Engineer: The target is a MerR family transcriptional regulator from Bacilli: MKTIQEVAKQFNVSTRTIRYYEELGLLSPHRSSTNQRTFSKKEMAKLKLIFRGKRYGFSLEEIKEMVLLFDFDRSGIQQLERTVAYGNQKIQEIESKIAELTQMKKELQQLHGMFSEKLLTLKGEMHDE

The starting minibinder is: SAELRDDVELLLEVAQDMVREGDDPANVRTIALSLAAFIMGPGPEAERAIEELMRRFERFVERFRRAQ

Co-folded model of the target and the binder:
Amino acid sequence: MKTIQEVAKQFNVSTRTIRYYEELGLLSPHRSSTNQRTFSKKEMAKLKLIFRGKRYGFSLEEIKEMVLLFDFDRSGIQQLERTVAYGNQKIQEIESKIAELTQMKKELQQLHGMFSEKLLTLKGEMHDE
Amino acid sequence: SAELRDDVELLLEVAQDMVREGDDPANVRTIALSLAAFIMGPGPEAERAIEELMRRFERFVERFRRAQ
Repeated sequence: MKTIQEVAKQFNVSTRTIRYYEELGLLSPHRSSTNQRTFSKKEMAKLKLIFRGKRYGFSLEEIKEMVLLFDFDRSGIQQLERTVAYGNQKIQEIESKIAELTQMKKELQQLHGMFSEKLLTLKGEMHDE
Repeated sequence: SAELRDDVELLLEVAQDMVREGDDPANVRTIALSLAAFIMGPGPEAERAIEELMRRFERFVERFRRAQ
């Protein structure tokens, strides 16, 4: 069991962020005899899932659905199905962005070449004068 | 890596607790595998860590069944 301060330090976030996730229903810490939040290994695993999902660019709503399936889907099948579906969509989004950035890079390289050549020409004309 | 070793220990304890609480070990196996894949990510180090997690989980299930 860990305190909210230990959890915040481990994940390099504020205690306010941890409380926010509790308010959203993502975390359900227990209360100690001194009324302090205590976080089980299960809550720690949920936190790792939350931060990994954010790293992959999932929305908070998508992350919430995956975390709640961990609590309610005892077979694990629905969790895998949702993860595969969201993963496929995210991969397609990233592939599209890569194609767009690749084309943008090509266009900028051509423009850069054109302007660089013109600059050299203009400098040469000024020098020959 | 130290982070992957920590993740193995964490997820193993979570999976073991689910079995102790009465969840079906076959279902827990599926859940543990999916969580580990998501949390640990891709790559050969992560694959080895997932294999260790699942191997240790199966040993736990066998011992747990004998103790029942």

Analyst: All structures and binding outcomes here come from a model's calculations, not from measurements.

Engineer: What does swapping binder Ser34 to Trp, in helix 2, do?

Analyst: It is predicted to be helpful and becomes the baseline. Serine rests against target Leu80, whereas tryptophan reaches Met66, Leu69 and Thr83. Its broad ring probably covers this largely nonpolar patch better.

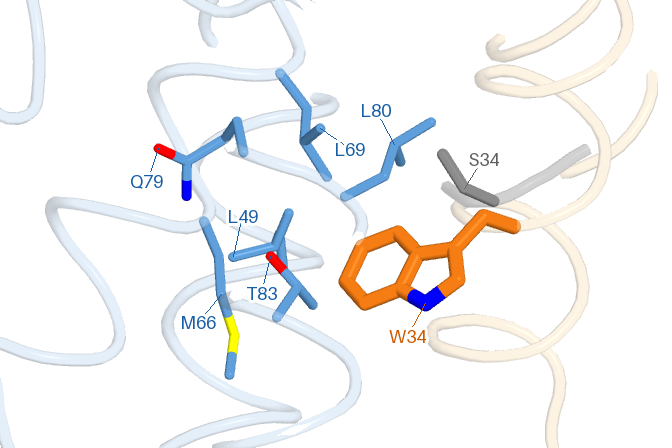
Ser34 to Trp, with the old side chain gray, the new one orange, and target residues including Met66, Leu69 and Thr83 blue. These views use one predicted model apiece and draw its polar contacts as dashes; the text counts only contacts that most of the models share.

Engineer: What about Leu10 to Phe, Leu11 to His and Phe38 to Leu together?

Analyst: That mutant scores far below the baseline, with no reliable placement. In helix 1, Leu10 normally meets target Lys41, Met44, Ala45 and Lys48, while Leu11 grazes Ala45. In helix 2, Phe38 sits among target Leu49, Arg52, Gly53, Tyr56, Phe58 and Met66. Either patch may be disturbed, so no single swap takes the blame.

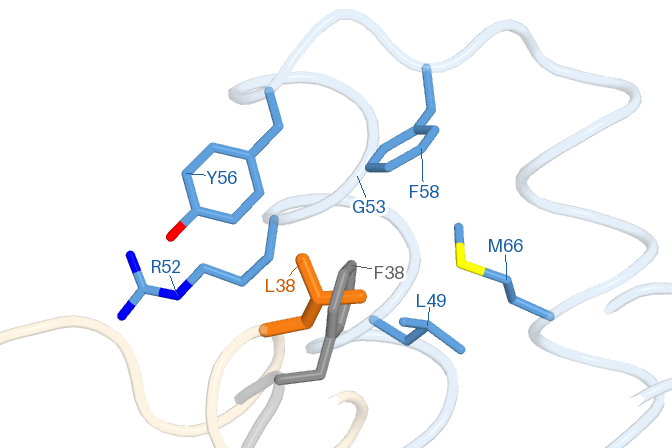
Phe38 to Leu, with target residues including Leu49, Tyr56 and Phe58.

Engineer: And Met18 to Leu, Asn27 to Ser and Ile39 to Phe?

Analyst: The predicted effect is negative. Leu18 and Ser27 only brush target Arg74. Phe39 keeps isoleucine's contact with target Lys48 and backbone hydrogen bond to Arg52, adding Ala45 and Leu49, but binder Leu10 loses Lys48. Crowding is possible, though the swaps aren't separated.

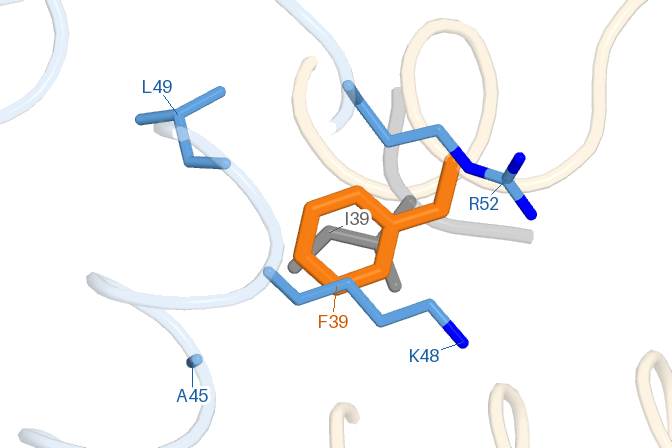
Ile39 to Phe, with target Ala45, Lys48, Leu49 and Arg52.

Engineer: How does Ile39 to Ser fare alone?

Analyst: It is predicted to be very harmful, leaving the binding mode uncertain. A small polar group at this helix 2 position probably cannot replace isoleucine's packing against target Lys48.

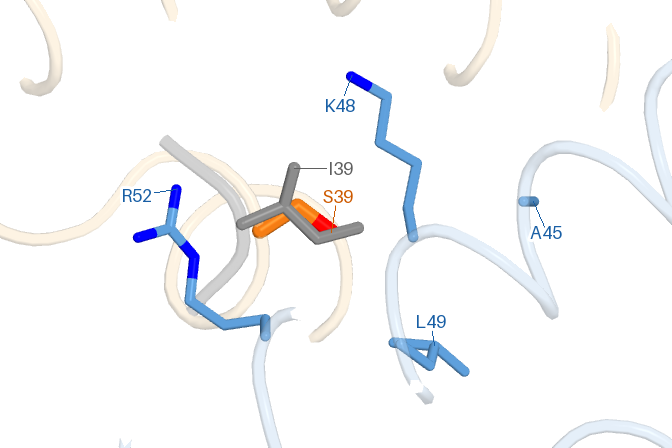
Ile39 to Ser, with target residues including Lys48 and Arg52.

Engineer: And Ile39 to Leu?

Analyst: It also scores far lower, without a dependable pose. Leucine is just as large and similarly nonpolar, so the fit beside target Lys48 seems to depend on isoleucine's branching.

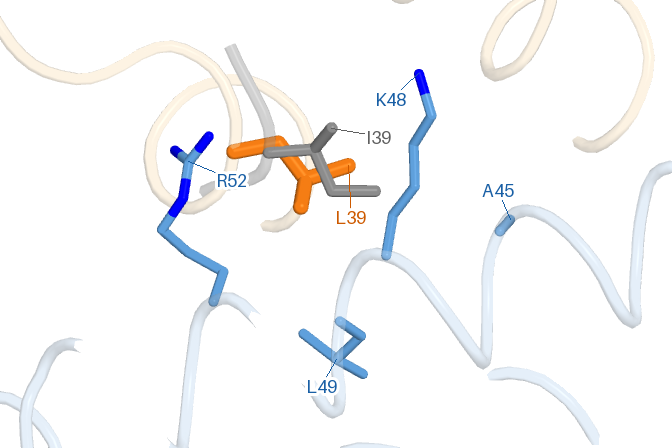
Ile39 to Leu, with target residues including Lys48 and Leu49.

Engineer: What about Gly41 to Leu, in a binder loop?

Analyst: It is expected to reduce affinity sharply. Glycine only skims target Arg52, and the mutant cannot be placed confidently. The loop may need glycine's backbone freedom or small size.

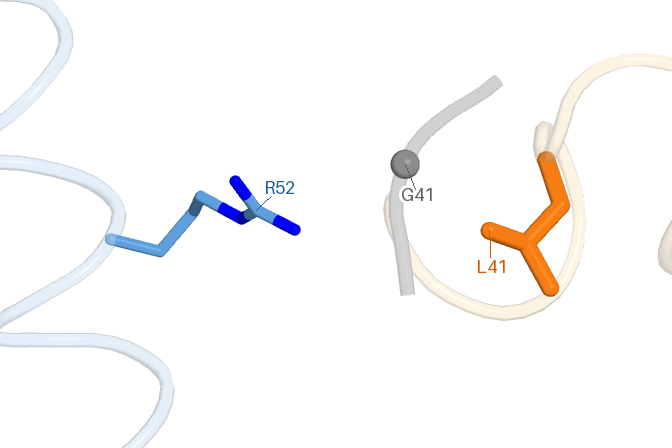
Gly41 to Leu, overlaid on the baseline pose beside target Arg52.

Engineer: Glu13 to Met, in helix 1?

Analyst: It is far inferior by the score, with no trustworthy pose. Glutamate packs against target Lys41 and forms a salt bridge with it. Neutral methionine cannot pair charges, which likely explains the drop.

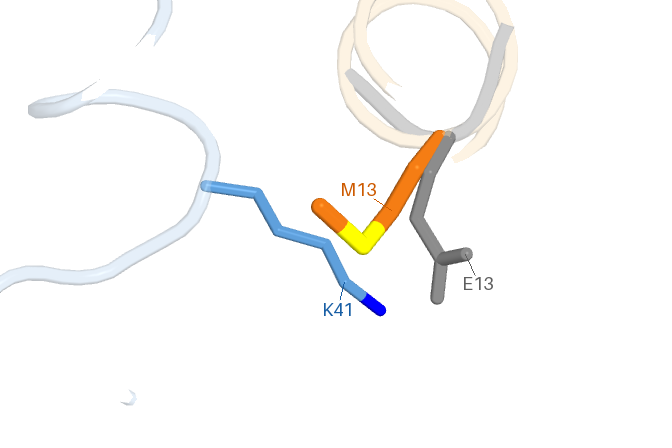
Glu13 to Met, overlaid on the baseline pose beside target Lys41.

Engineer: How about Thr30 to Trp, in helix 2?

Analyst: It scores below the baseline. Threonine just grazes target Leu80, while tryptophan lies against both Gly76 and Leu80. The added contact doesn't explain the decline.

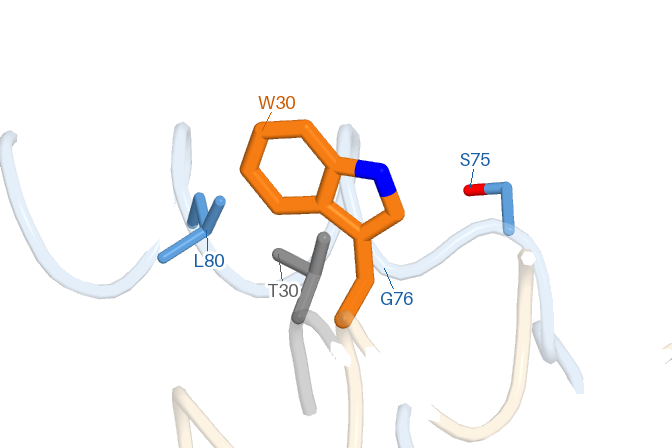
Thr30 to Trp, with target Ser75, Gly76 and Leu80.

Engineer: And Asn27 to Trp, in the same helix?

Analyst: The predicted effect is strongly negative. Asparagine has no consistent partner, whereas tryptophan meets target Phe72 and Gly76. Bulk may be unwelcome beside that loop.

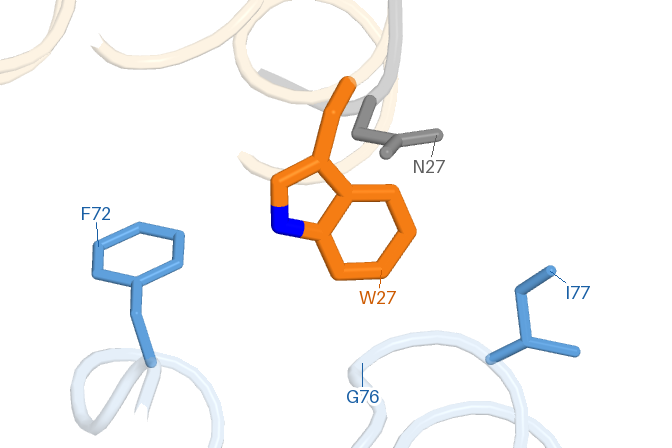
Asn27 to Trp, with target Phe72, Gly76 and Ile77.

Engineer: What does Glu47 to Arg do in helix 3?

Analyst: It is predicted to be harmful. The charge reverses, but neither residue steadily touches the target, so contacts offer no explanation.

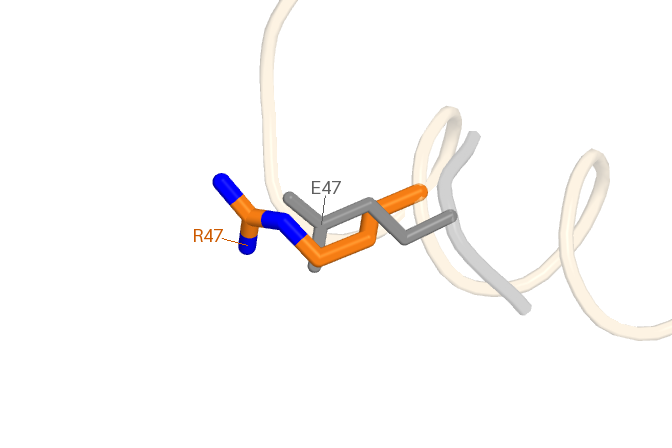
Glu47 to Arg, with no target residue close enough to draw.

Engineer: What about Met18 to Trp, in helix 1?

Analyst: It is expected to enhance affinity and joins Trp34 in the baseline. Methionine hardly reaches target Leu69 and Phe70, whereas tryptophan settles against Phe70 and Arg74, plausibly because its ring suits both aromatic and cationic neighbors. Binder Asp23 gains packing with target Arg74, and binder Ile31 with Leu69, although binder Val14 loses Lys41.

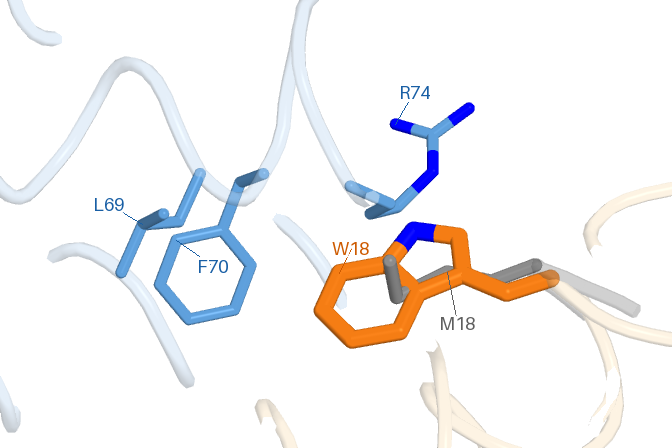
Met18 to Trp, with target Leu69, Phe70 and Arg74.

Engineer: Val28 to Pro?

Analyst: That mutant is inferior by the score. Neither residue holds a target contact, but proline may distort helix 2. Binder Ile31 loses target Leu69 and binder Trp34 loses Met66, while new contacts form with target Lys41, Arg74 and Ser75.

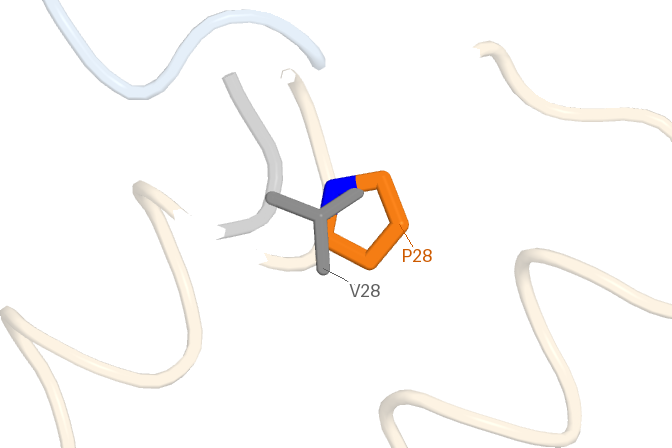
Val28 to Pro, with no target residue near enough to show.

Engineer: How do Glu9 to Gln, Asn27 to Gly and Ile50 to Thr fare together?

Analyst: They score far below the baseline, and the pose is unresolved. Glu9 in helix 1 and Ile50 in helix 3 lack stable target contacts, and Asn27 only brushes target Arg74 and Ser75. The binder's own fold might suffer, but no swap is isolated.

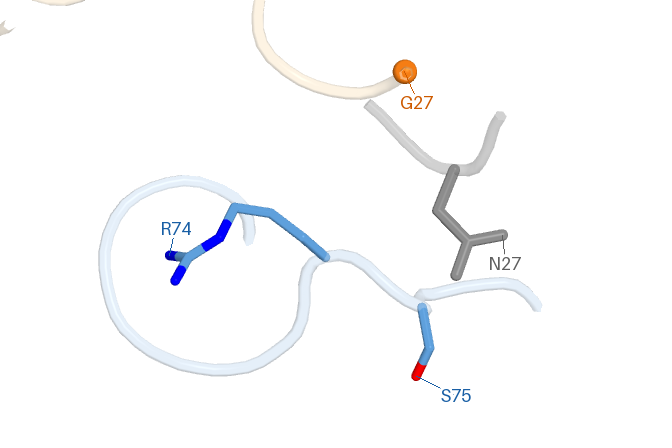
Asn27 to Gly, overlaid on the baseline pose beside target Arg74 and Ser75.

Engineer: And Val14 to His, in helix 1?

Analyst: It is predicted to be very harmful. Valine leans on target Phe70. Histidine keeps that contact, hydrogen bonds to Phe70's backbone and reaches Phe72, but the binder shifts. Its Glu3 and Asp6 form salt bridges with target Lys48 and Lys41, while its Asp7 loses packing with Lys48, and its Leu10 with Lys41 and Met44. The new bonds apparently don't repay the lost packing.

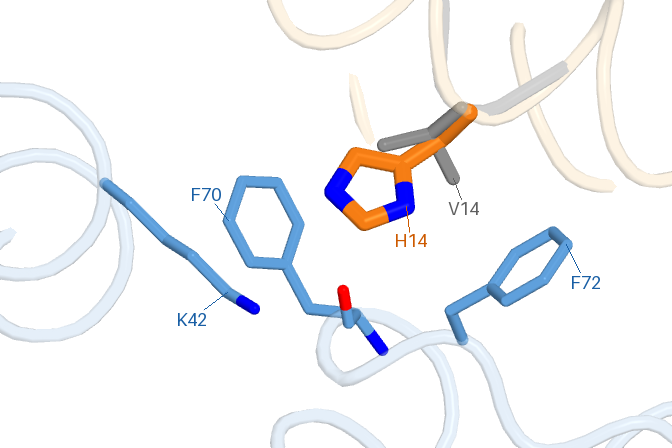
Val14 to His, with the old binder overlaid on the new pose beside target Lys42, Phe70 and Phe72.

Engineer: What about Leu35 to Phe, in helix 2?

Analyst: The predicted effect is negative. The ring keeps leucine's contact with target Phe70 and adds Leu49 and Leu69, but binder Ile31 loses Leu69. The larger side chain may compete with its neighbor for space.

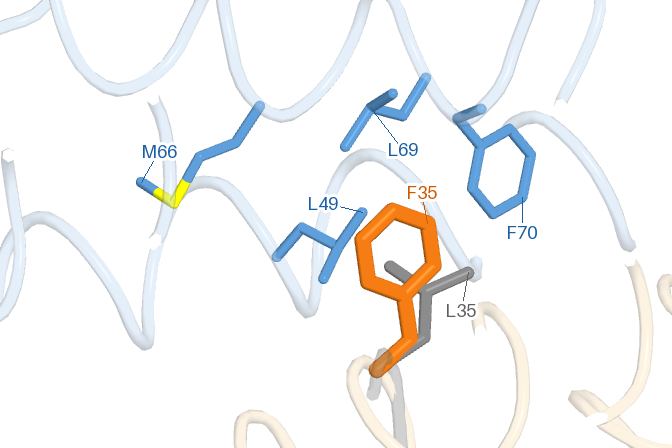
Leu35 to Phe, with target Leu49, Met66, Leu69 and Phe70.

Engineer: Trp18 to Gly, Trp34 to Ser and Phe38 to Asp?

Analyst: Together they are expected to reduce affinity greatly, and no convincing pose emerges. The rings covering target Phe70, Met66, Leu80 and Tyr56 disappear, and a charge would face a mostly nonpolar pocket. Any of the swaps could contribute.

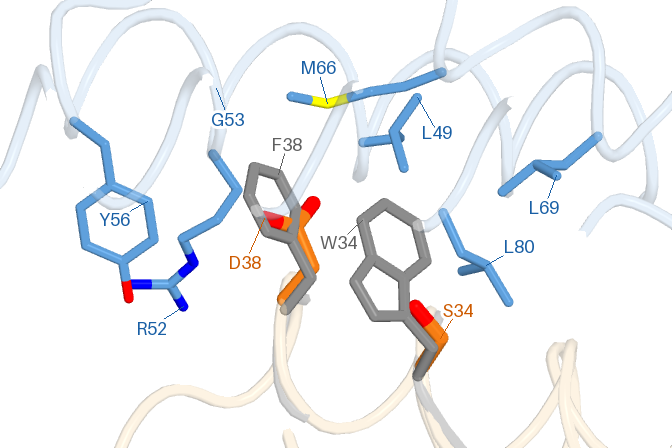
Phe38 to Asp and Trp34 to Ser, overlaid on the baseline pose near target Tyr56, Met66 and Leu80.

Engineer: And Asn27 to Gly, Leu35 to Ala and Glu47 to Arg?

Analyst: This mutant scores above the baseline, and all three swaps are kept. Gly27 still skims target Arg74 and Ser75, Ala35 still meets Phe70, and Arg47 has no lasting contact. Binder Val14 trades target Phe70 for Lys41 and Lys42, binder Thr30 gains Gly76, and binder Ile31 and Trp34 lose Leu69. Smaller side chains may let the helices resettle, but the credit belongs to the combination: Arg47 alone scores lower on an earlier baseline.

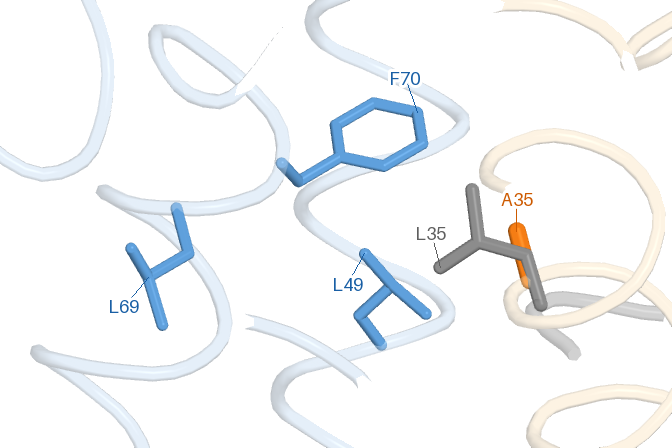
Leu35 to Ala, with target Leu49, Leu69 and Phe70.

Engineer: Which design is best overall?

Analyst: The one carrying Trp18, Gly27, Trp34, Ala35 and Arg47, which scores far above the start and has a confidently predicted interface: SAELRDDVELLLEVAQDWVREGDDPAGVRTIALWAAAFIMGPGPEARRAIEELMRRFERFVERFRRAQ

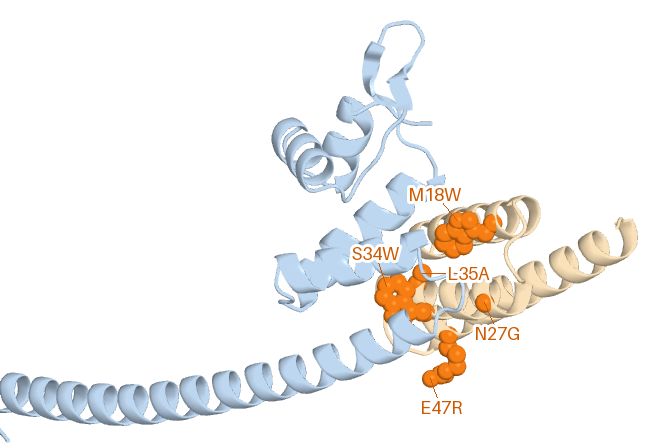
The final complex, with the target pale blue, the binder pale orange, and side chains differing from the start as orange spheres.

Engineer: What does this target want from a binder?

Analyst: The predictions favor aromatic rings at particular sites: Trp18 against target Lys42, Phe70 and Arg74; Trp34 among Leu49, Met66, Phe70 and Leu80, hydrogen bonding to Thr83; and Phe38 beside Tyr56 and Phe58. Single swaps support both tryptophans, while Phe38 changes only in combinations.

Around them, the favored binder has aliphatic packing from Leu10, Val14, Ile31 and Ile39, where even leucine is a poor substitute. Its acidic Asp7, Glu13 and Asp23 pair with target Lys48, Lys41 and Arg74, respectively.

The predictions disfavor large rings at binder positions 27, 30 and 35, histidine at 14, proline at 28, leucine in place of Gly41, and losing the charge at 13. Extra contact alone is a poor guide, especially when it costs a neighbor its packing.